The target was the ferredoxin-type protein NapF from Caenispirillum.

Target sequence: MSGSPSLGRRRLLGLRKPDTPPPLRPPWAREDDIADRCTRCGDCLTACPEGILKVGTGGFPEVDFRNGSGECTFCGDCATACSKGVFAAPDPDSAATPPFAALVSIGASCLAEAGVMCQSCGDACPERAIRFALVRGGAPRPSLDLDACTACGACVSVCPADAIAIHPLEGAPA

Starting minibinder sequence: EVVVRDLDGREVARLPRAERMLNPWYIKHQIRRAVRRNPELRSRPLTFEHAGRTYTLEFLRGNRIRLTVGDKTYEFRIAQ

Computed backbone of the complex, before any changes:
Amino acid sequence: MSGSPSLGRRRLLGLRKPDTPPPLRPPWAREDDIADRCTRCGDCLTACPEGILKVGTGGFPEVDFRNGSGECTFCGDCATACSKGVFAAPDPDSAATPPFAALVSIGASCLAEAGVMCQSCGDACPERAIRFALVRGGAPRPSLDLDACTACGACVSVCPADAIAIHPLEGAPA
Amino acid sequence: EVVVRDLDGREVARLPRAERMLNPWYIKHQIRRAVRRNPELRSRPLTFEHAGRTYTLEFLRGNRIRLTVGDKTYEFRIAQ
């Protein structure tokens, strides 16, 4: 990609390879505060009752929805356990602060996209954000309502083809 | 664990307990899972207690939920 310094593409400079998706941080974690304040103590990992956090690149916390229960319940225990100021406060007054700024995608390995009857992700979604549209001569195809989706991860572990990915949204414009 | 009751005090559901704090996303997430398993929960107001606070849930028209905690009220949509 263009490397002009005037374009401000700082997130592409650094520690991770270009072909690696960026890690998803724990809910309400602020990326700038991870870099500036996280001591890599692991208290957020220990506090997660769902067991979905792991030690990631650089020792920093990451979400892996294939671990533990496979979903975030938004309990906020990770944020409460952090004494370093990495997390926004998950309380009723922070209802305008979403837990994740994330993109959820359903990829080409999806069985329903290949014409095989499968609705596992829709059955698992507590928000009913995944709907299945009829197609001529084929299995119903999934459609994701991103406005309803909370990025909880419940659909990831139940997908038999591992077709669902959750990644952070890009921060600043390129 | 948090016990959810109707306004007559009857237990109608239980939610997994968060350690220190309940927030609107946790409550919404758990209530939607409970309603998906048991749709008749939508037919009446629900209450529960946590950390000395009373929470009241009301199911509104247009697929909305009203959550009341002390003197604060929050509204959000249930999917569908």

All structures and outcomes here came from computation, not from experimental measurement.

## Mutant 1: K72R

The starting design served as the incumbent, the best design so far. The first swap, K72R, replaced a lysine on binder strand 6 that lay against target D93 and formed a salt bridge with it. Predicted affinity was about the same as the incumbent's, and the swap was not kept. Arginine only grazed D93, suggesting that the bridge contributed little.

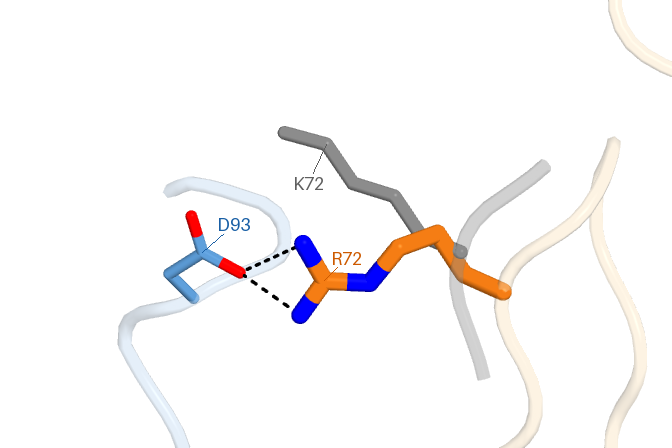
K72R beside target D93, with the old side chain in gray, the new one in orange and target residues in blue. Here and below, any dashes link polar atoms that lie close in one sampled model; a bond that most other predictions lack is treated as absent in the text.

## Mutant 2: R36S

On binder helix 1, R36 hydrogen-bonded to the backbone of target D123 but sat near the like charge of target R128. The R36S variant was predicted to bind about as well as the incumbent, which stayed. Serine made no lasting contact, so relief from repulsion may have offset the lost hydrogen bond.

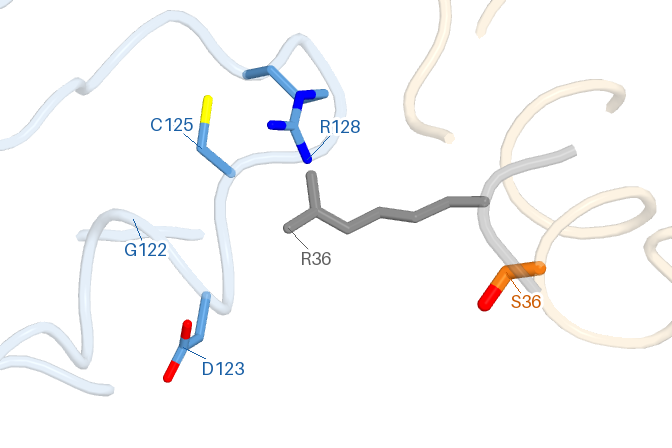
R36S with target G122, D123, C125 and R128.

## Mutant 3: P24L

Binder P24, at the start of helix 1, rested on target P92 and A95. With P24L, modelled binding held, and the incumbent stood. Leucine lay against target D93 and A95, while binder M21 picked up P92, apparently an even trade.

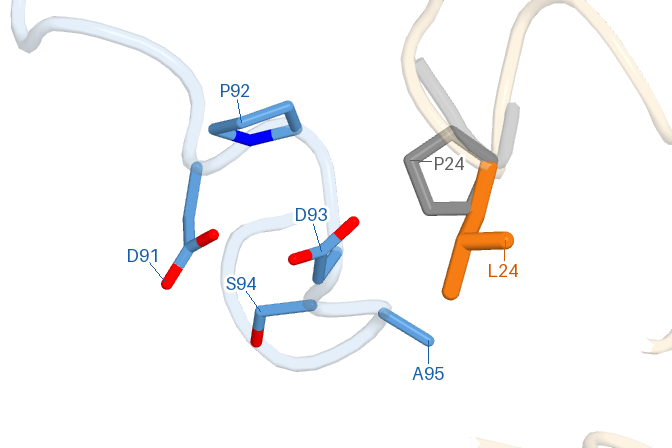
P24L with the target loop from D91 to A95.

## Mutant 4: H29R

Binder H29, in helix 1, hydrogen-bonded to target E71 and nestled against T73, F74, P126 and C152. Against the incumbent, H29R likely tied on binding, and it was not adopted. Arginine formed a salt bridge with E71 and a hydrogen bond to the target's C72 backbone, but let go of T73 and F74. Binder R77 also gained a bridge to target D145. The polar gains may have balanced the lost packing.

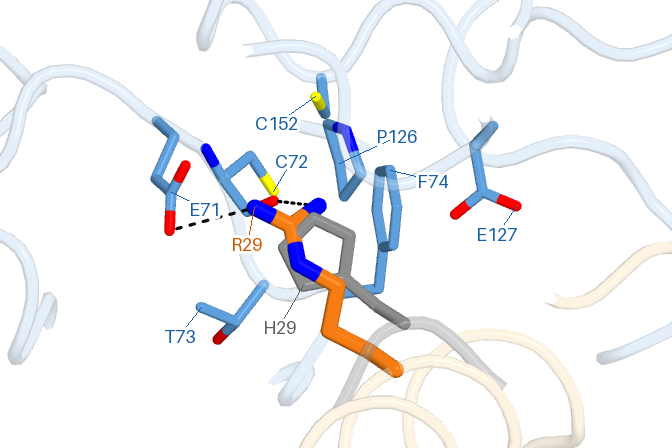
H29R with target E71 to F74, P126, E127 and C152.

## Mutant 5: Q80E

The binder's last residue, Q80, only brushed target R128. Q80E probably made no difference to binding and was set aside. Glutamate merely skimmed target R131, although binder W25 gained a hydrogen bond to the target's T97 backbone. The new charge was perhaps too loosely placed to pair with either arginine.

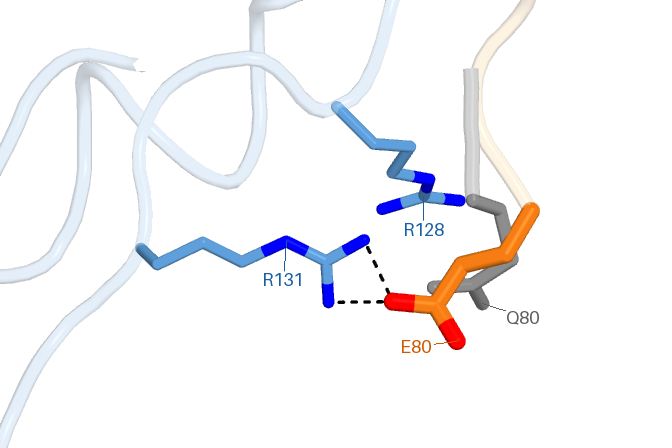
Q80E with target R128 and R131.

## Mutant 6: N23K

In the loop before helix 1, binder N23 touched target W28 and hydrogen-bonded to the backbone of target F74. N23K was flagged for a large drop in predicted affinity and rejected. The mutant could not be placed reliably on the target. A short amide can make a close backbone hydrogen bond that a long, charged lysine probably could not reproduce.

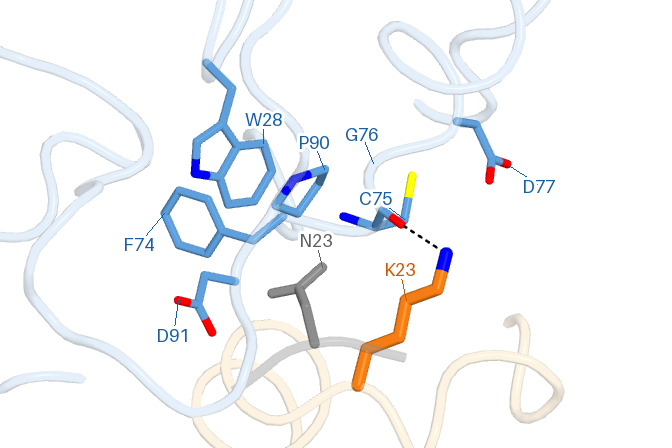
N23K with target W28, F74 to D77, P90 and D91.

## Mutant 7: R36I

R36I returned to the binder arginine that bonded to the target's D123 backbone near R128. Predicted affinity improved over the incumbent, and this mutant took its place. Isoleucine settled against target P126. Binder W25 and R32 gained hydrogen bonds to the backbones of target T97 and E127, respectively, and binder R77 reached target D147. Since serine had removed the charge without benefit, nonpolar contact with the proline ring was the likelier explanation.

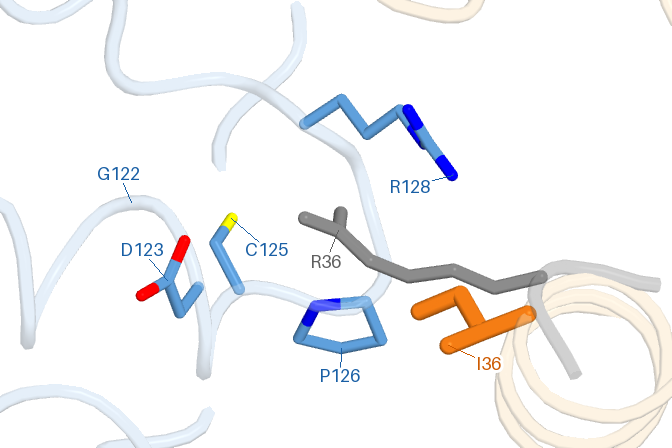
R36I with target G122, D123, C125, P126 and R128.

## Mutant 8: H29R

H29R was tried again with I36 present, where binder H29 still bonded to target E71 and contacted T73, F74, P126 and C152. The variant was predicted to bind less tightly than the incumbent and was dropped. Arginine bridged to E71 but kept packing only with T73 and P126. Binder W25 lost its bond to target T97, and binder R32 lost its hold on target E127. A swap that had been neutral may have become costly because there were now more neighbouring contacts to disturb.

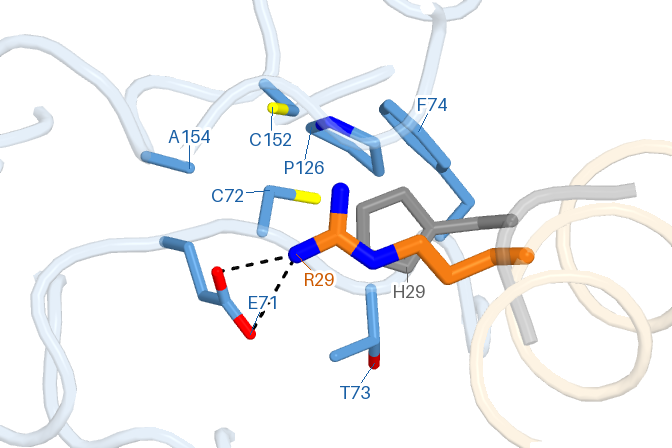
H29R with target E71 to F74, P126, C152 and A154.

## Mutant 9: A79S

In the binder's tail, A79 lay against target R128 and shared a backbone-to-backbone hydrogen bond with target E127. Modelled binding worsened with A79S, so alanine stayed. Serine bonded to the R128 backbone instead, while the contacts from binder R77 to target D147 and from binder R32 to the E127 backbone disappeared. The swap may have shifted the tail at its neighbours' expense.

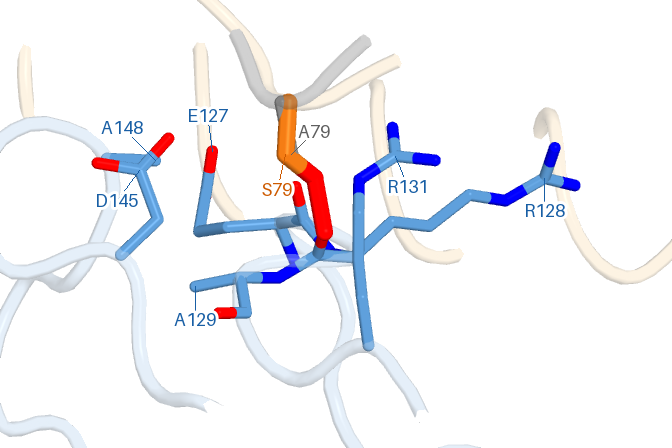
A79S with target E127 to A129, R131, D145 and A148.

## Mutant 10: Y74H

On binder strand 6, Y74 now hydrogen-bonded to the backbone of target D93 and leaned on A95. Against the incumbent, Y74H likely won on binding, and it was carried forward. Histidine kept the hydrogen bond and lay against D93 and S94, and binder P24 also reached S94. Binder W25 lost target T150, and binder A79 its packing on target R128. The smaller ring may have accommodated this target loop more easily.

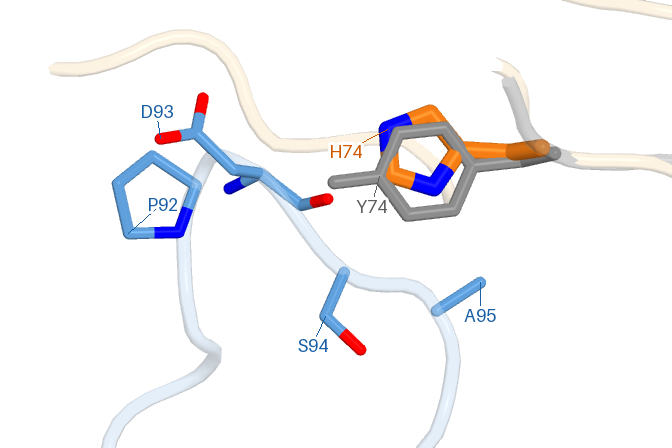
Y74H with target P92 to A95.

## Mutant 11: R53A

Binder R53, on strand 4, formed a salt bridge with target D93. R53A probably impaired binding and was discarded. Alanine made no persistent contact, and binder P24 lost target S94. Binder W25 regained target T150, but binder R32 came near the like charge of target R128. The long cationic side chain had likely helped hold the acidic loop.

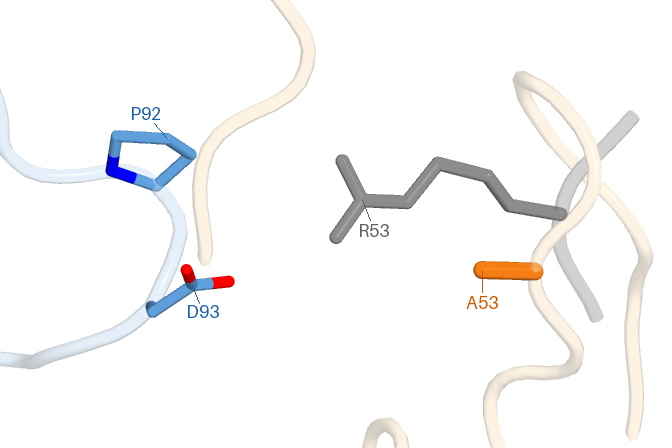
R53A with target P92 and D93.

## Mutant 12: R20I

Binder R20, in the loop before helix 1, had rested on target T80. The prediction for R20I was a steep fall in affinity, so the incumbent remained. No dependable bound arrangement emerged. That modest contact did not explain so large an effect, though a branched, nonpolar residue might have altered the loop leading to binder N23.

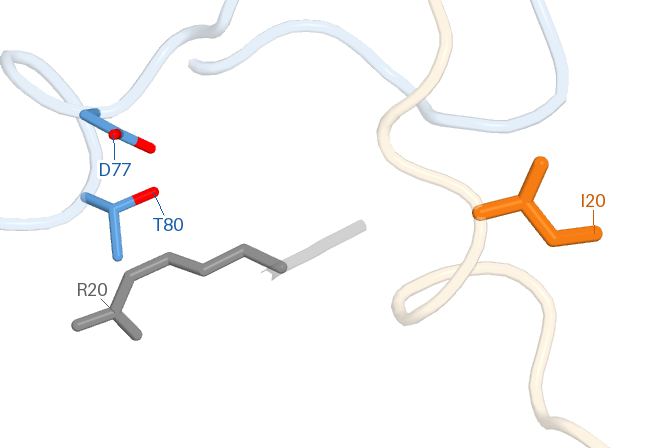
R20I with target D77 and T80, the variant laid onto the earlier design's pose.

## Mutant 13: H74T

H74T replaced the binder histidine that bonded to the target's D93 backbone and lay against D93 and S94. Predicted affinity rose, and this mutant became the incumbent. Threonine itself only grazed target D93, S94 and A95. However, binder W25 gained a hydrogen bond to the A95 backbone, binder R53 met target P92, and binder P24 traded A95 for D93. Both swaps here shrank the side chain, plausibly giving the target loop room to settle against other binder residues.

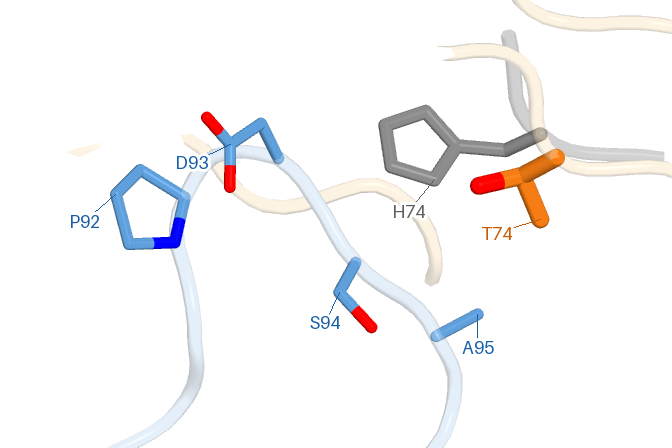
H74T with target P92 to A95.

## Mutant 14: Y55W

Binder Y55, on strand 4, made only glancing contact with target P92. The Y55W variant was expected to bind far more weakly than the incumbent and was rejected. Tryptophan found no stable target contact, while binder R53 lost P92 and binder Q80 lost the packing it had by then on target R128. The larger ring may have disturbed the binder's own packing.

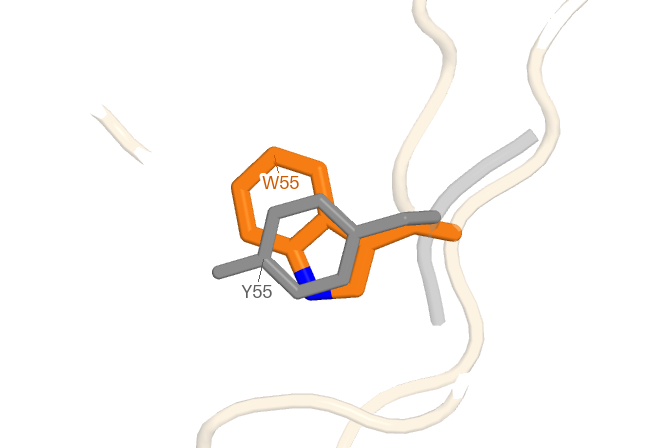
Y55W with the old binder laid onto the new pose, and no target residue close enough to draw.

## Mutant 15: F76Q

On binder strand 6, F76 pressed against target A95. Modelled binding worsened sharply with F76Q, so phenylalanine stayed. Glutamine scarcely reached A95, and the contacts that binder P24, W25 and R53 had gained with T74 all vanished. The aromatic ring probably gave alanine's methyl group a nonpolar partner and supported the surrounding interface.

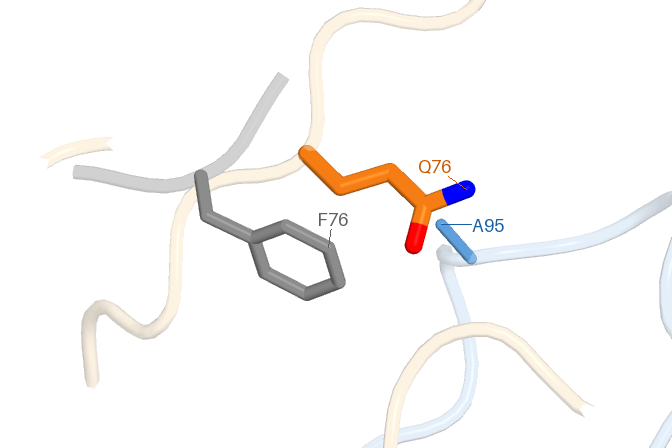
F76Q with target A95.

## Mutant 16: V35L

Binder V35, in helix 1, had no regular contact with the target. Against the incumbent, V35L likely lost on binding by a wide margin, and it was dropped. Leucine had none either. Binder W25 regained target T150, but binder P24, R53 and Q80 lost target D93, P92 and R128, respectively. The effect seemed indirect, perhaps because extra bulk shifted the helix against the binder's sheet.

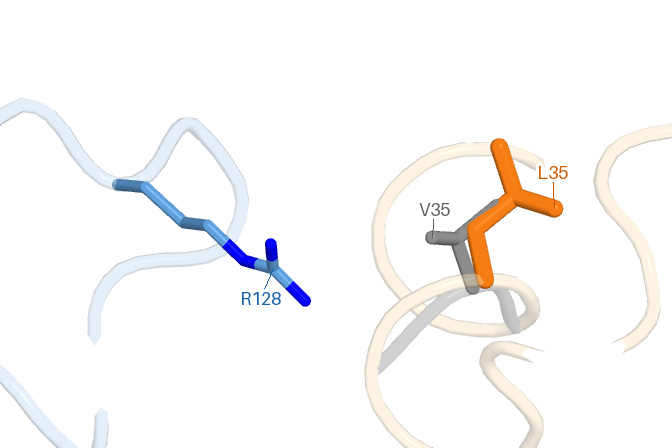
V35L with target R128.

## Mutant 17: A79Y

By this point, binder A79 only skirted target E127, R128, A129, D145 and A148. A79Y probably weakened binding and was not kept. Tyrosine lay against target R128, R131, D145 and A148 and hydrogen-bonded to D145. Yet binder Q80 lost R128, and binder R32 approached that residue's like charge. As with serine, new local contacts apparently failed to repay the disturbance nearby.

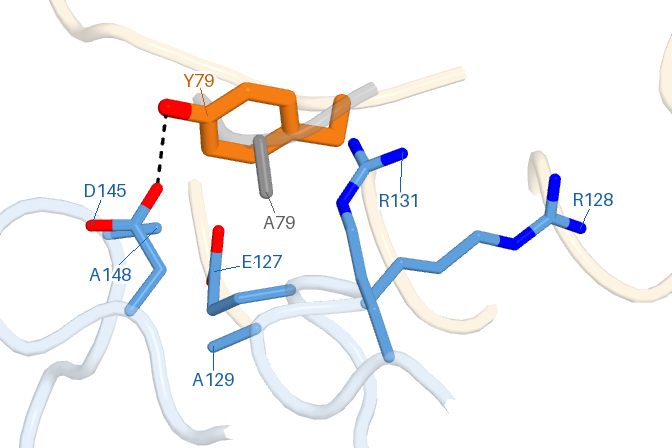
A79Y with target E127 to A129, R131, D145 and A148.

## Mutant 18: W25L

Binder W25, in helix 1, sat among target W28, F74, A95, P98 and P99 and hydrogen-bonded to the A95 and T97 backbones. W25L was marked by a large loss of predicted affinity and rejected. The model gave no trustworthy placement for this mutant. Leucine lacks both the broad ring and the side-chain NH of tryptophan, so it probably could not anchor this pocket.

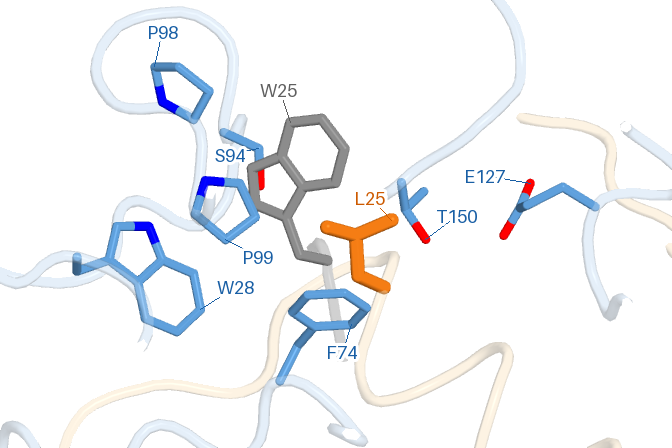
W25L with target W28, F74, S94, P98, P99, E127 and T150.

## The final design and the target's preferences

Mutant 13 was the overall best, differing from the start by R36I and Y74T. Its predicted binding was far better than the starting design's, and its interface was modelled with confidence.

Final sequence: EVVVRDLDGREVARLPRAERMLNPWYIKHQIRRAVIRNPELRSRPLTFEHAGRTYTLEFLRGNRIRLTVGDKTTEFRIAQ

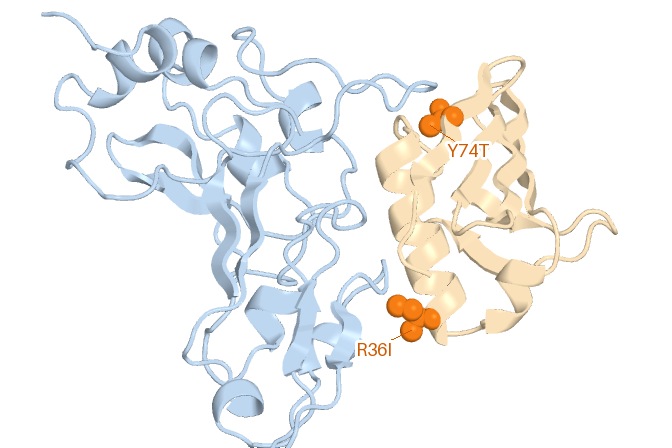
The final complex, with the target in pale blue, the binder in pale orange and the side chains that differ from the start as orange spheres.

The predictions favored an interface built around binder helix 1. It needed tryptophan at 25 in the target's aromatic, proline-rich pocket, preceded by asparagine at 23 to meet the F74 backbone. Histidine at 29 combined a bond to target E71 with broad packing, and nonpolar isoleucine at 36 suited target P126. Binder Y26 covered target T73 to C75, while binder K28 and R32 paired with target E127 and binder R33 with target E71, although these positions were never swapped.

Facing the target's P92 to A95 loop, the predictions favored a small residue at binder position 74, an aromatic ring at 76 and arginine at 53. Binder positions 24, 72 and 80 tolerated the swaps tried. The changes to avoid were removing R20, adding bulk at 35 or 55, and replacing alanine at 79, even when the replacement made new contacts of its own.